The starting design is an 81-residue minibinder against a metallo-beta-lactamase domain-containing protein, of which the sequence here may be a single domain.

Target: MKVKHYFTGPYEVNAYIVYDETKSAYIVDPGGYKPELNSFIVENELNLEYIVLTHGHGDHIGGVEQLKDLYPQVKVVAHRNEKEMLESPYQNTSIEIYGRPITITADIWVEDGQELKCGDMTMHFIYTPGHTKGGMCILCGNILFSGDTLFQMSIGRTDFYGGDFDELINSIKTKLFVLPDDTIVCPGHMGETTILAEKRYNPFVRI

Starting design: MSEIEREAERLLEEYEDNPTQENFIKTKKFFSSLDEETLKRLREEAEDERIRYVAKYFLQLKKNRAAFSMGGDLAEYLLPF

The binder lies across a site made mostly of loops. Its helices 1 and 2 meet the target's Phe165, Phe204 and the loop from Ile155 to Asp159, while helix 4 runs past the target's Met153, Met190 and Tyr201. Helix 5 sits by the target's Tyr11, and the C-terminal tail reaches the target's Arg157, Phe151 and His189. All structures and binding effects described here are predicted by computation, and none is an experimental finding.

Model output for Met70Tyr, in helix 5, is essentially unaltered binding. The methionine packs against the target's Tyr11, whereas the tyrosine finds no stable partner, and the binder's Phe68 also leaves the target's Pro10. These contacts appear to be dispensable. The starting design stays in place.

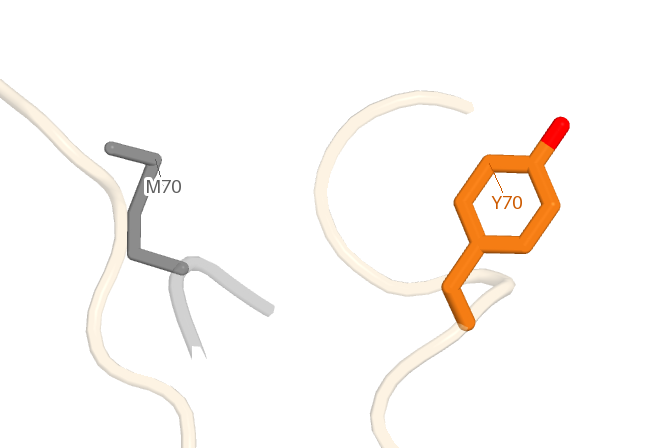
Met70Tyr, with the old binder laid onto the new pose, the old side chain gray and the new one orange; target residues, blue in the close-ups, are too distant to be drawn here. Throughout, dashed lines are the polar contacts of just the one model drawn; a bond that most other predictions lack is treated as absent in the text.

Benchmarked against the starting design, the Tyr53Ala mutant ranks about equally for predicted binding. This helix 4 tyrosine lies against the target's Met153 and Tyr201, and alanine keeps only Met153. The binder's Asn64 also loses its hydrogen bond to the target's Glu12. The large ring seems to add little, and the mutation is not kept.

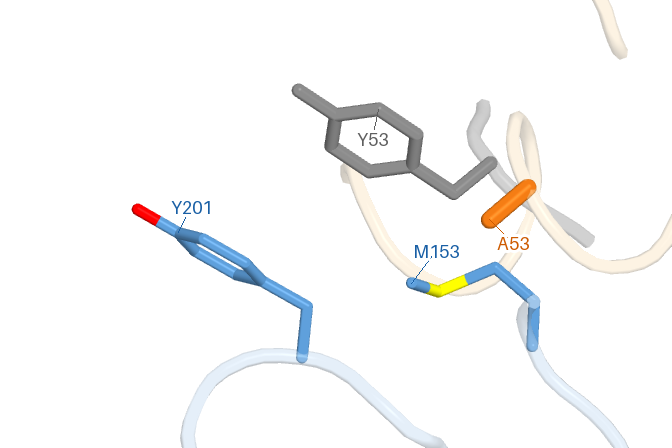
Tyr53Ala with the target's Met153 and Tyr201.

Val54Ala is likely to benefit binding relative to the starting design. Both side chains touch the target's Pro203, so the differences lie elsewhere along helix 4: Tyr57 gains packing on the target's Met153, Phe58 on its Phe204, and Gln60 forms a hydrogen bond to its Gln152. A smaller side chain, and one better suited to a helix, may let this segment settle more closely. This mutant becomes the best design so far.

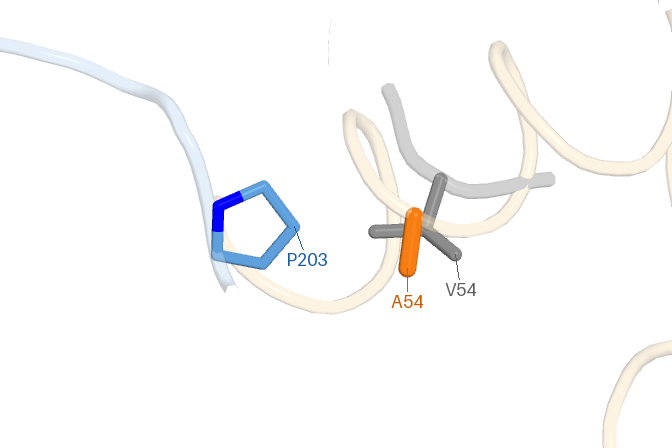
Val54Ala with the target's Pro203.

For Phe81Met, at the binder's C-terminus, the model gives severely impaired binding. Phenylalanine rests against the target's Phe151, His189 and Met190, while methionine only grazes His131, Asp148 and His189. The binder's Tyr57 and Phe58 also lose their recently gained packing, and new contacts from its Lys28, Leu79 and Pro80 do not compensate. A flexible chain probably cannot replace a flat ring among these aromatic neighbours. Phe81 stays.

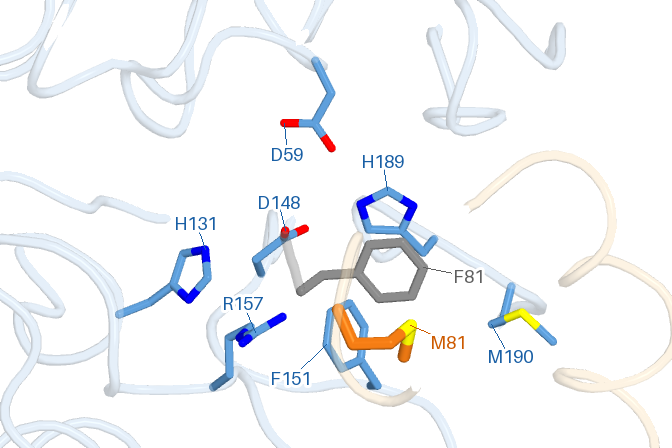
Phe81Met with the target's Asp59, His131, Asp148, Phe151, Arg157, His189 and Met190.

Set against the best design so far, the Glu49Met mutant ranks about level in predicted binding. The glutamate, in helix 4, only brushes the target's Tyr201 and Arg206, and methionine makes no lasting contact. With so little interaction to begin with, removing the charge seems to cost nothing. The mutation is not carried forward.

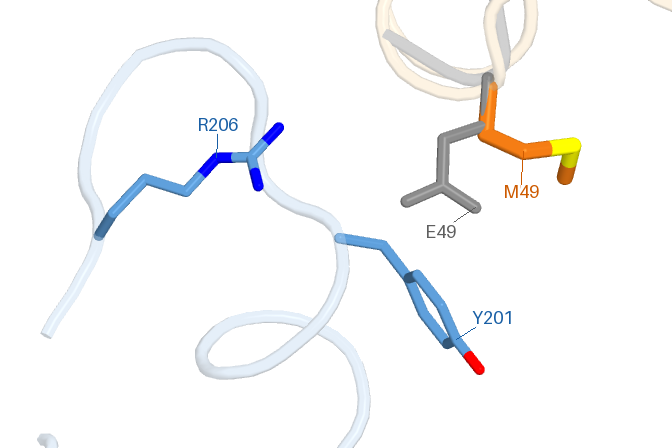
Glu49Met with the target's Tyr201 and Arg206.

Tyr15Asp, in helix 1, is expected to be highly detrimental to binding. The tyrosine packs against the target's Phe165 and Phe204 and hydrogen-bonds to the backbone of Phe204. With aspartate, the model cannot place the binder with confidence, so there are no new contacts to interpret. Replacing a large ring with a short, charged group plausibly leaves this hydrophobic patch without a suitable partner. Tyr15 stays.

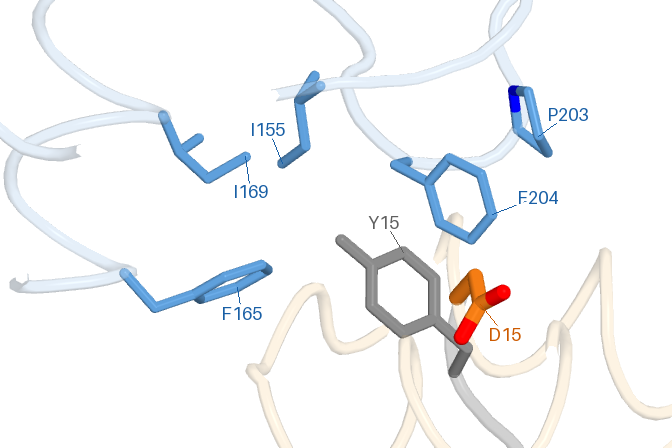
Tyr15Asp with the target's Ile155, Phe165, Ile169, Pro203 and Phe204.

The prediction for Tyr15Leu is impaired binding. Leucine touches the target's Pro203 in place of the two phenylalanines and cannot form the backbone hydrogen bond. The binder shifts, picking up contacts through Phe24, Arg50 and Tyr53, while its Pro19 leaves the target's Phe165 and its Gln21 loses its hydrogen bond to Thr158 and packing on Asp159. Leucine costs less than aspartate, suggesting that hydrophobicity helps but the tyrosine's ring and hydroxyl set the pose. The mutation is dropped.

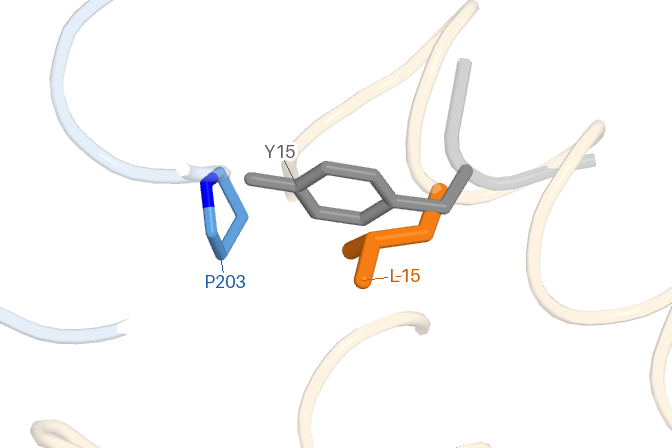
Tyr15Leu with the target's Pro203, the old binder laid onto the new pose.

Compared with the best design so far, the Lys56Arg mutant has about the same predicted rank for binding. The helix 4 lysine hardly reaches the target's Gln152, whereas arginine hydrogen-bonds to it. The extra bond brings no evident gain, perhaps because it merely replaces bonds to water. Lys56 is retained.

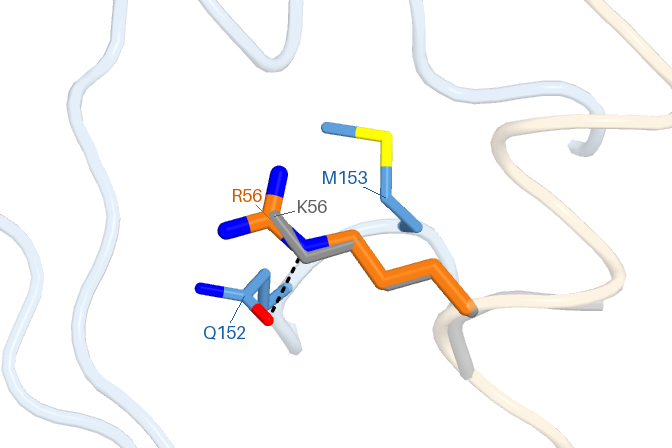
Lys56Arg with the target's Gln152 and Met153.

Phe24His, in helix 2, is likely to favor binding relative to the best design so far. Histidine packs against the same target residues as phenylalanine: Ile155, Phe165 and Phe204. Along the same helix, Gln21 gains packing on the target's Thr158, Ile25 on its Arg157, and Lys28 hydrogen-bonds to its Ser154. The smaller, more polar ring may preserve the packing while letting the helix fit this loop better. This mutant, which also carries Val54Ala, is the new best design so far.

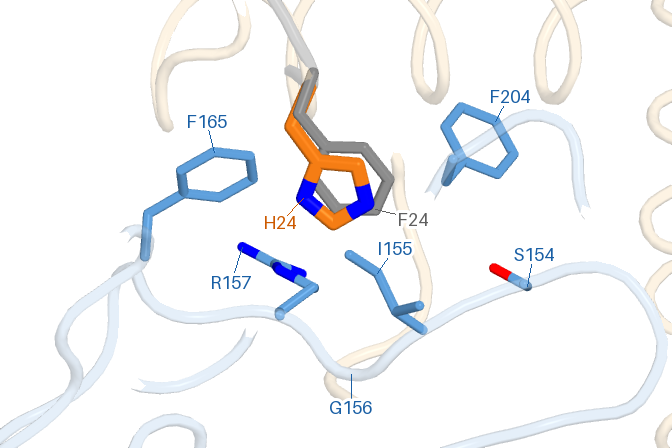
Phe24His with the target's Ser154, Ile155, Gly156, Arg157, Phe165 and Phe204.

Model output for Lys28Arg shows little change in binding. The helix 2 lysine hydrogen-bonds to the target's Ser154 and the backbone of Ile155, and packs on Phe204. Arginine instead lies against the target's Arg157, bringing like charges together. The binder's Gln21, Ile25 and Leu78 lose contacts while its Leu12, Met70 and Pro80 gain some, which may even out the result. Lys28 stays.

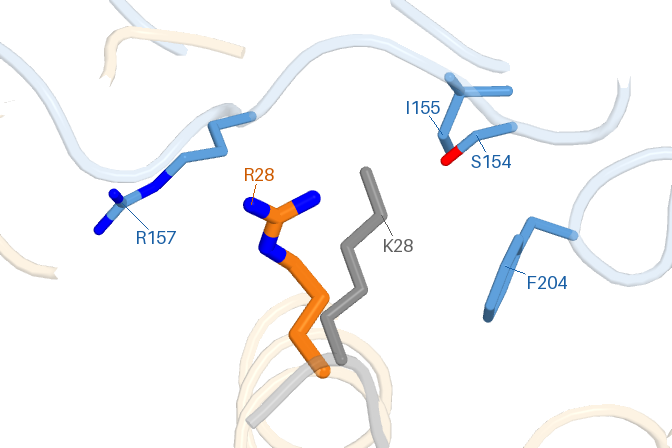
Lys28Arg with the target's Ser154, Ile155, Arg157 and Phe204.

Benchmarked against the best design so far, the Phe81Trp mutant ranks lower for predicted binding. Tryptophan keeps the target's Phe151 and His189 but trades Met190 for Tyr11. The binder's Glu49 and Met70 gain packing, while its Gln21, Ile25 and Tyr57 lose some. Together with the steeper loss for methionine, this suggests that the site prefers an aromatic ring of phenylalanine's size. The mutation is not kept.

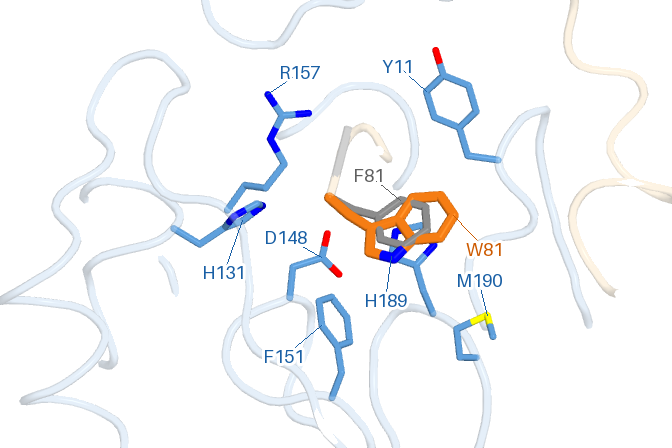
Phe81Trp with the target's Tyr11, His131, Asp148, Phe151, Arg157, His189 and Met190.

Gln21Ile is predicted to be very damaging to binding. The glutamine, in helix 2, hydrogen-bonds to the target's Thr158 and packs against Thr158, Asp159 and Phe165. The mutant yields no reliable binding arrangement. Isoleucine is branched and has no polar group, so it probably cannot reproduce the amide's fit against this polar stretch of loop. Gln21 stays.

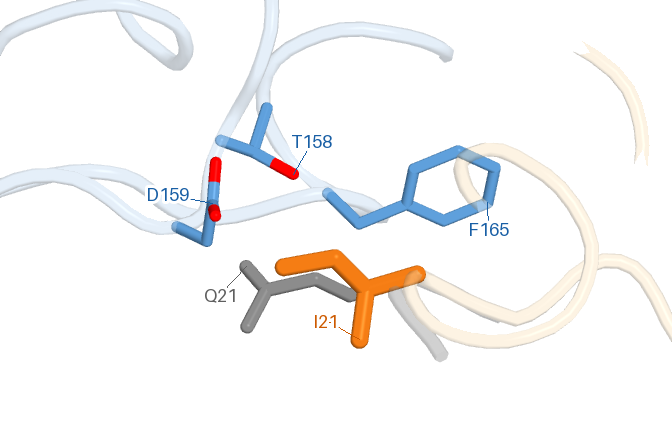
Gln21Ile with the target's Thr158, Asp159 and Phe165.

For Leu78Val, in the tail, the model returns impaired binding. Both residues hydrogen-bond through their backbone to the target's Arg157, but only leucine also packs against it. Farther away, the binder's Tyr57 loses the target's Phe151 and Met190, and its Gln60 loses the bond to Gln152. Valine may be too short to steady the tail against the arginine. Leu78 is retained.

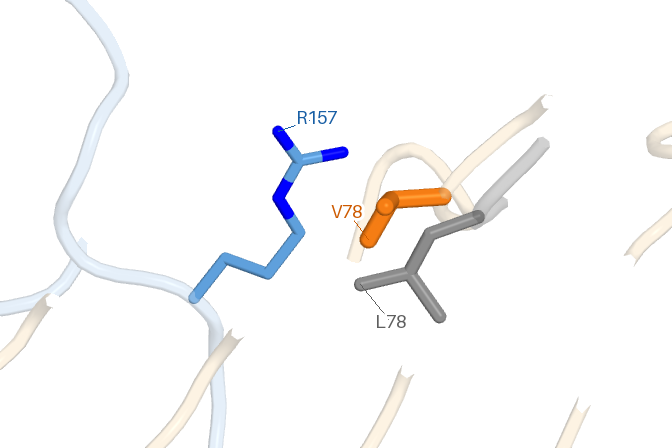
Leu78Val with the target's Arg157.

The Leu61Gly mutant ranks about equally with the best design so far for predicted binding. Leucine, in helix 4, packs on the target's Met190, which glycine scarcely touches. In the tail, Leu78 loses its backbone bond to the target's Arg157 and Pro80 its packing on Phe160. The contacts do not explain why these losses are tolerated. The mutation is not carried forward.

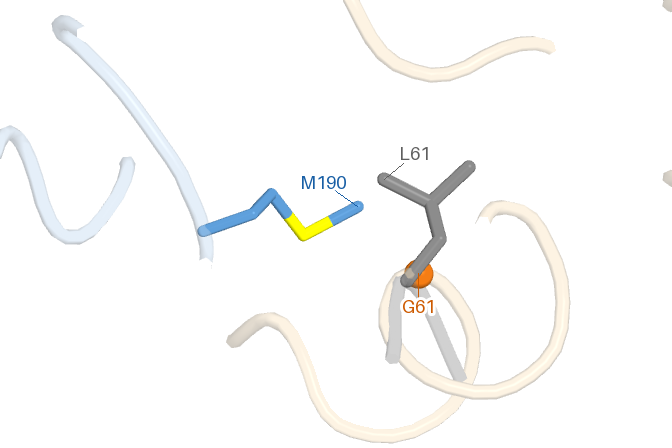
Leu61Gly with the target's Met190.

Phe58Ser is likely to be strongly detrimental to binding. In the best design so far this helix 4 phenylalanine only skims the target's Phe204, and serine has no consistent target contact, too small a difference to explain the result. However, the binder's Lys28, Tyr53 and Tyr57 lose packing on the target's Phe204, Tyr201 and Phe151, respectively, despite new contacts from Tyr57 and Asn64. The ring may support the binder's own helical packing. Phe58 stays.

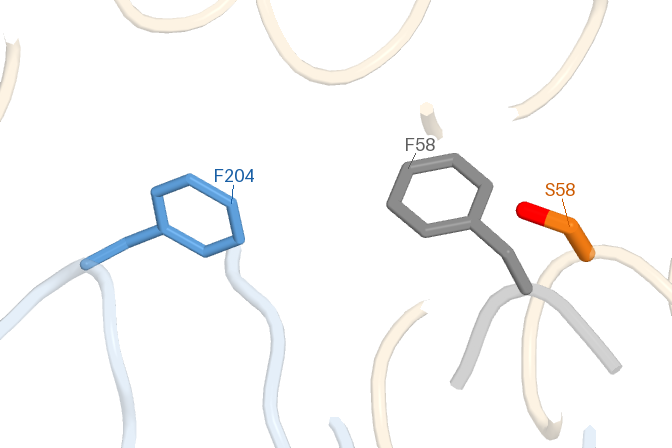
Phe58Ser with the target's Phe204.

Model output for Gln60Phe is greatly impaired binding. The helix 4 glutamine hydrogen-bonds to the target's Gln152 and the backbone of Gly191, and packs on Met190. Phenylalanine keeps only the packing. The binder's Tyr57 gains a hydrogen bond to the target's Ser154 but leaves Phe151 and Met153, and its Ile25 leaves Arg157. This position appears to need an amide's hydrogen bonding more than a ring's bulk. The mutation is dropped.

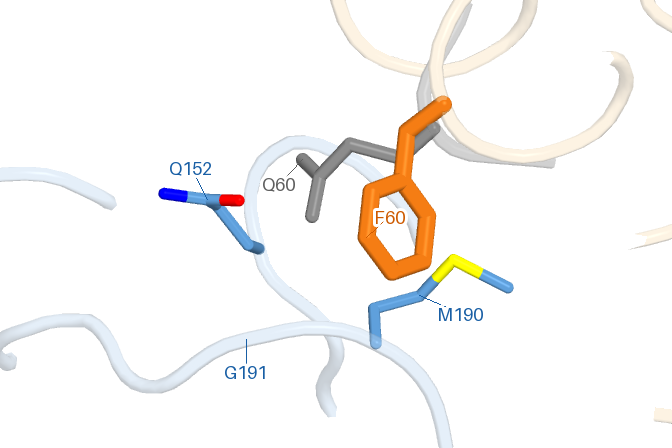
Gln60Phe with the target's Gln152, Met190 and Gly191.

The best design overall carries Val54Ala and Phe24His. It ranks far above the starting design for predicted binding, and its interface is modelled with confidence.

Final design: MSEIEREAERLLEEYEDNPTQENHIKTKKFFSSLDEETLKRLREEAEDERIRYAAKYFLQLKKNRAAFSMGGDLAEYLLPF

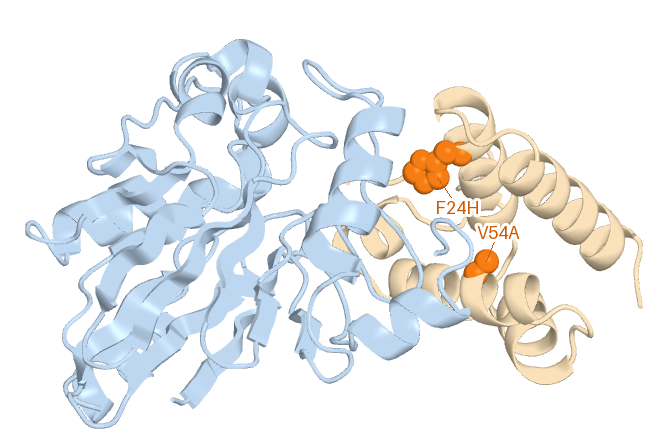
The final complex, with the target pale blue, the binder pale orange and the side chains that differ from the start as orange spheres.

The predictions favor a binder with well-fitted aromatic rings at separate parts of this site: tyrosine at 15 against the target's Phe165 and Phe204, with a hydrogen bond to the backbone, and phenylalanine at 81 against the target's Phe151, His189 and Met190. They favor glutamines at 21 and 60, bonding to the target's Thr158 and to its Gln152 and Gly191, and a leucine at 78 long enough to pack on the target's Arg157. Smaller side chains are preferred at two positions, histidine over phenylalanine at 24 and alanine over valine at 54, apparently because their neighbours then fit better. Phenylalanine at 58 is worth keeping despite its slight contact.

The substitutions tried at binder positions 28, 49, 53, 56, 61 and 70 make little predicted difference, even where they add or remove a contact. The changes to avoid are losing the ring at 15, 58 or 81, enlarging it at 81, shortening the side chain at 78, and putting hydrophobic residues in place of the hydrogen-bonding glutamines at 21 and 60.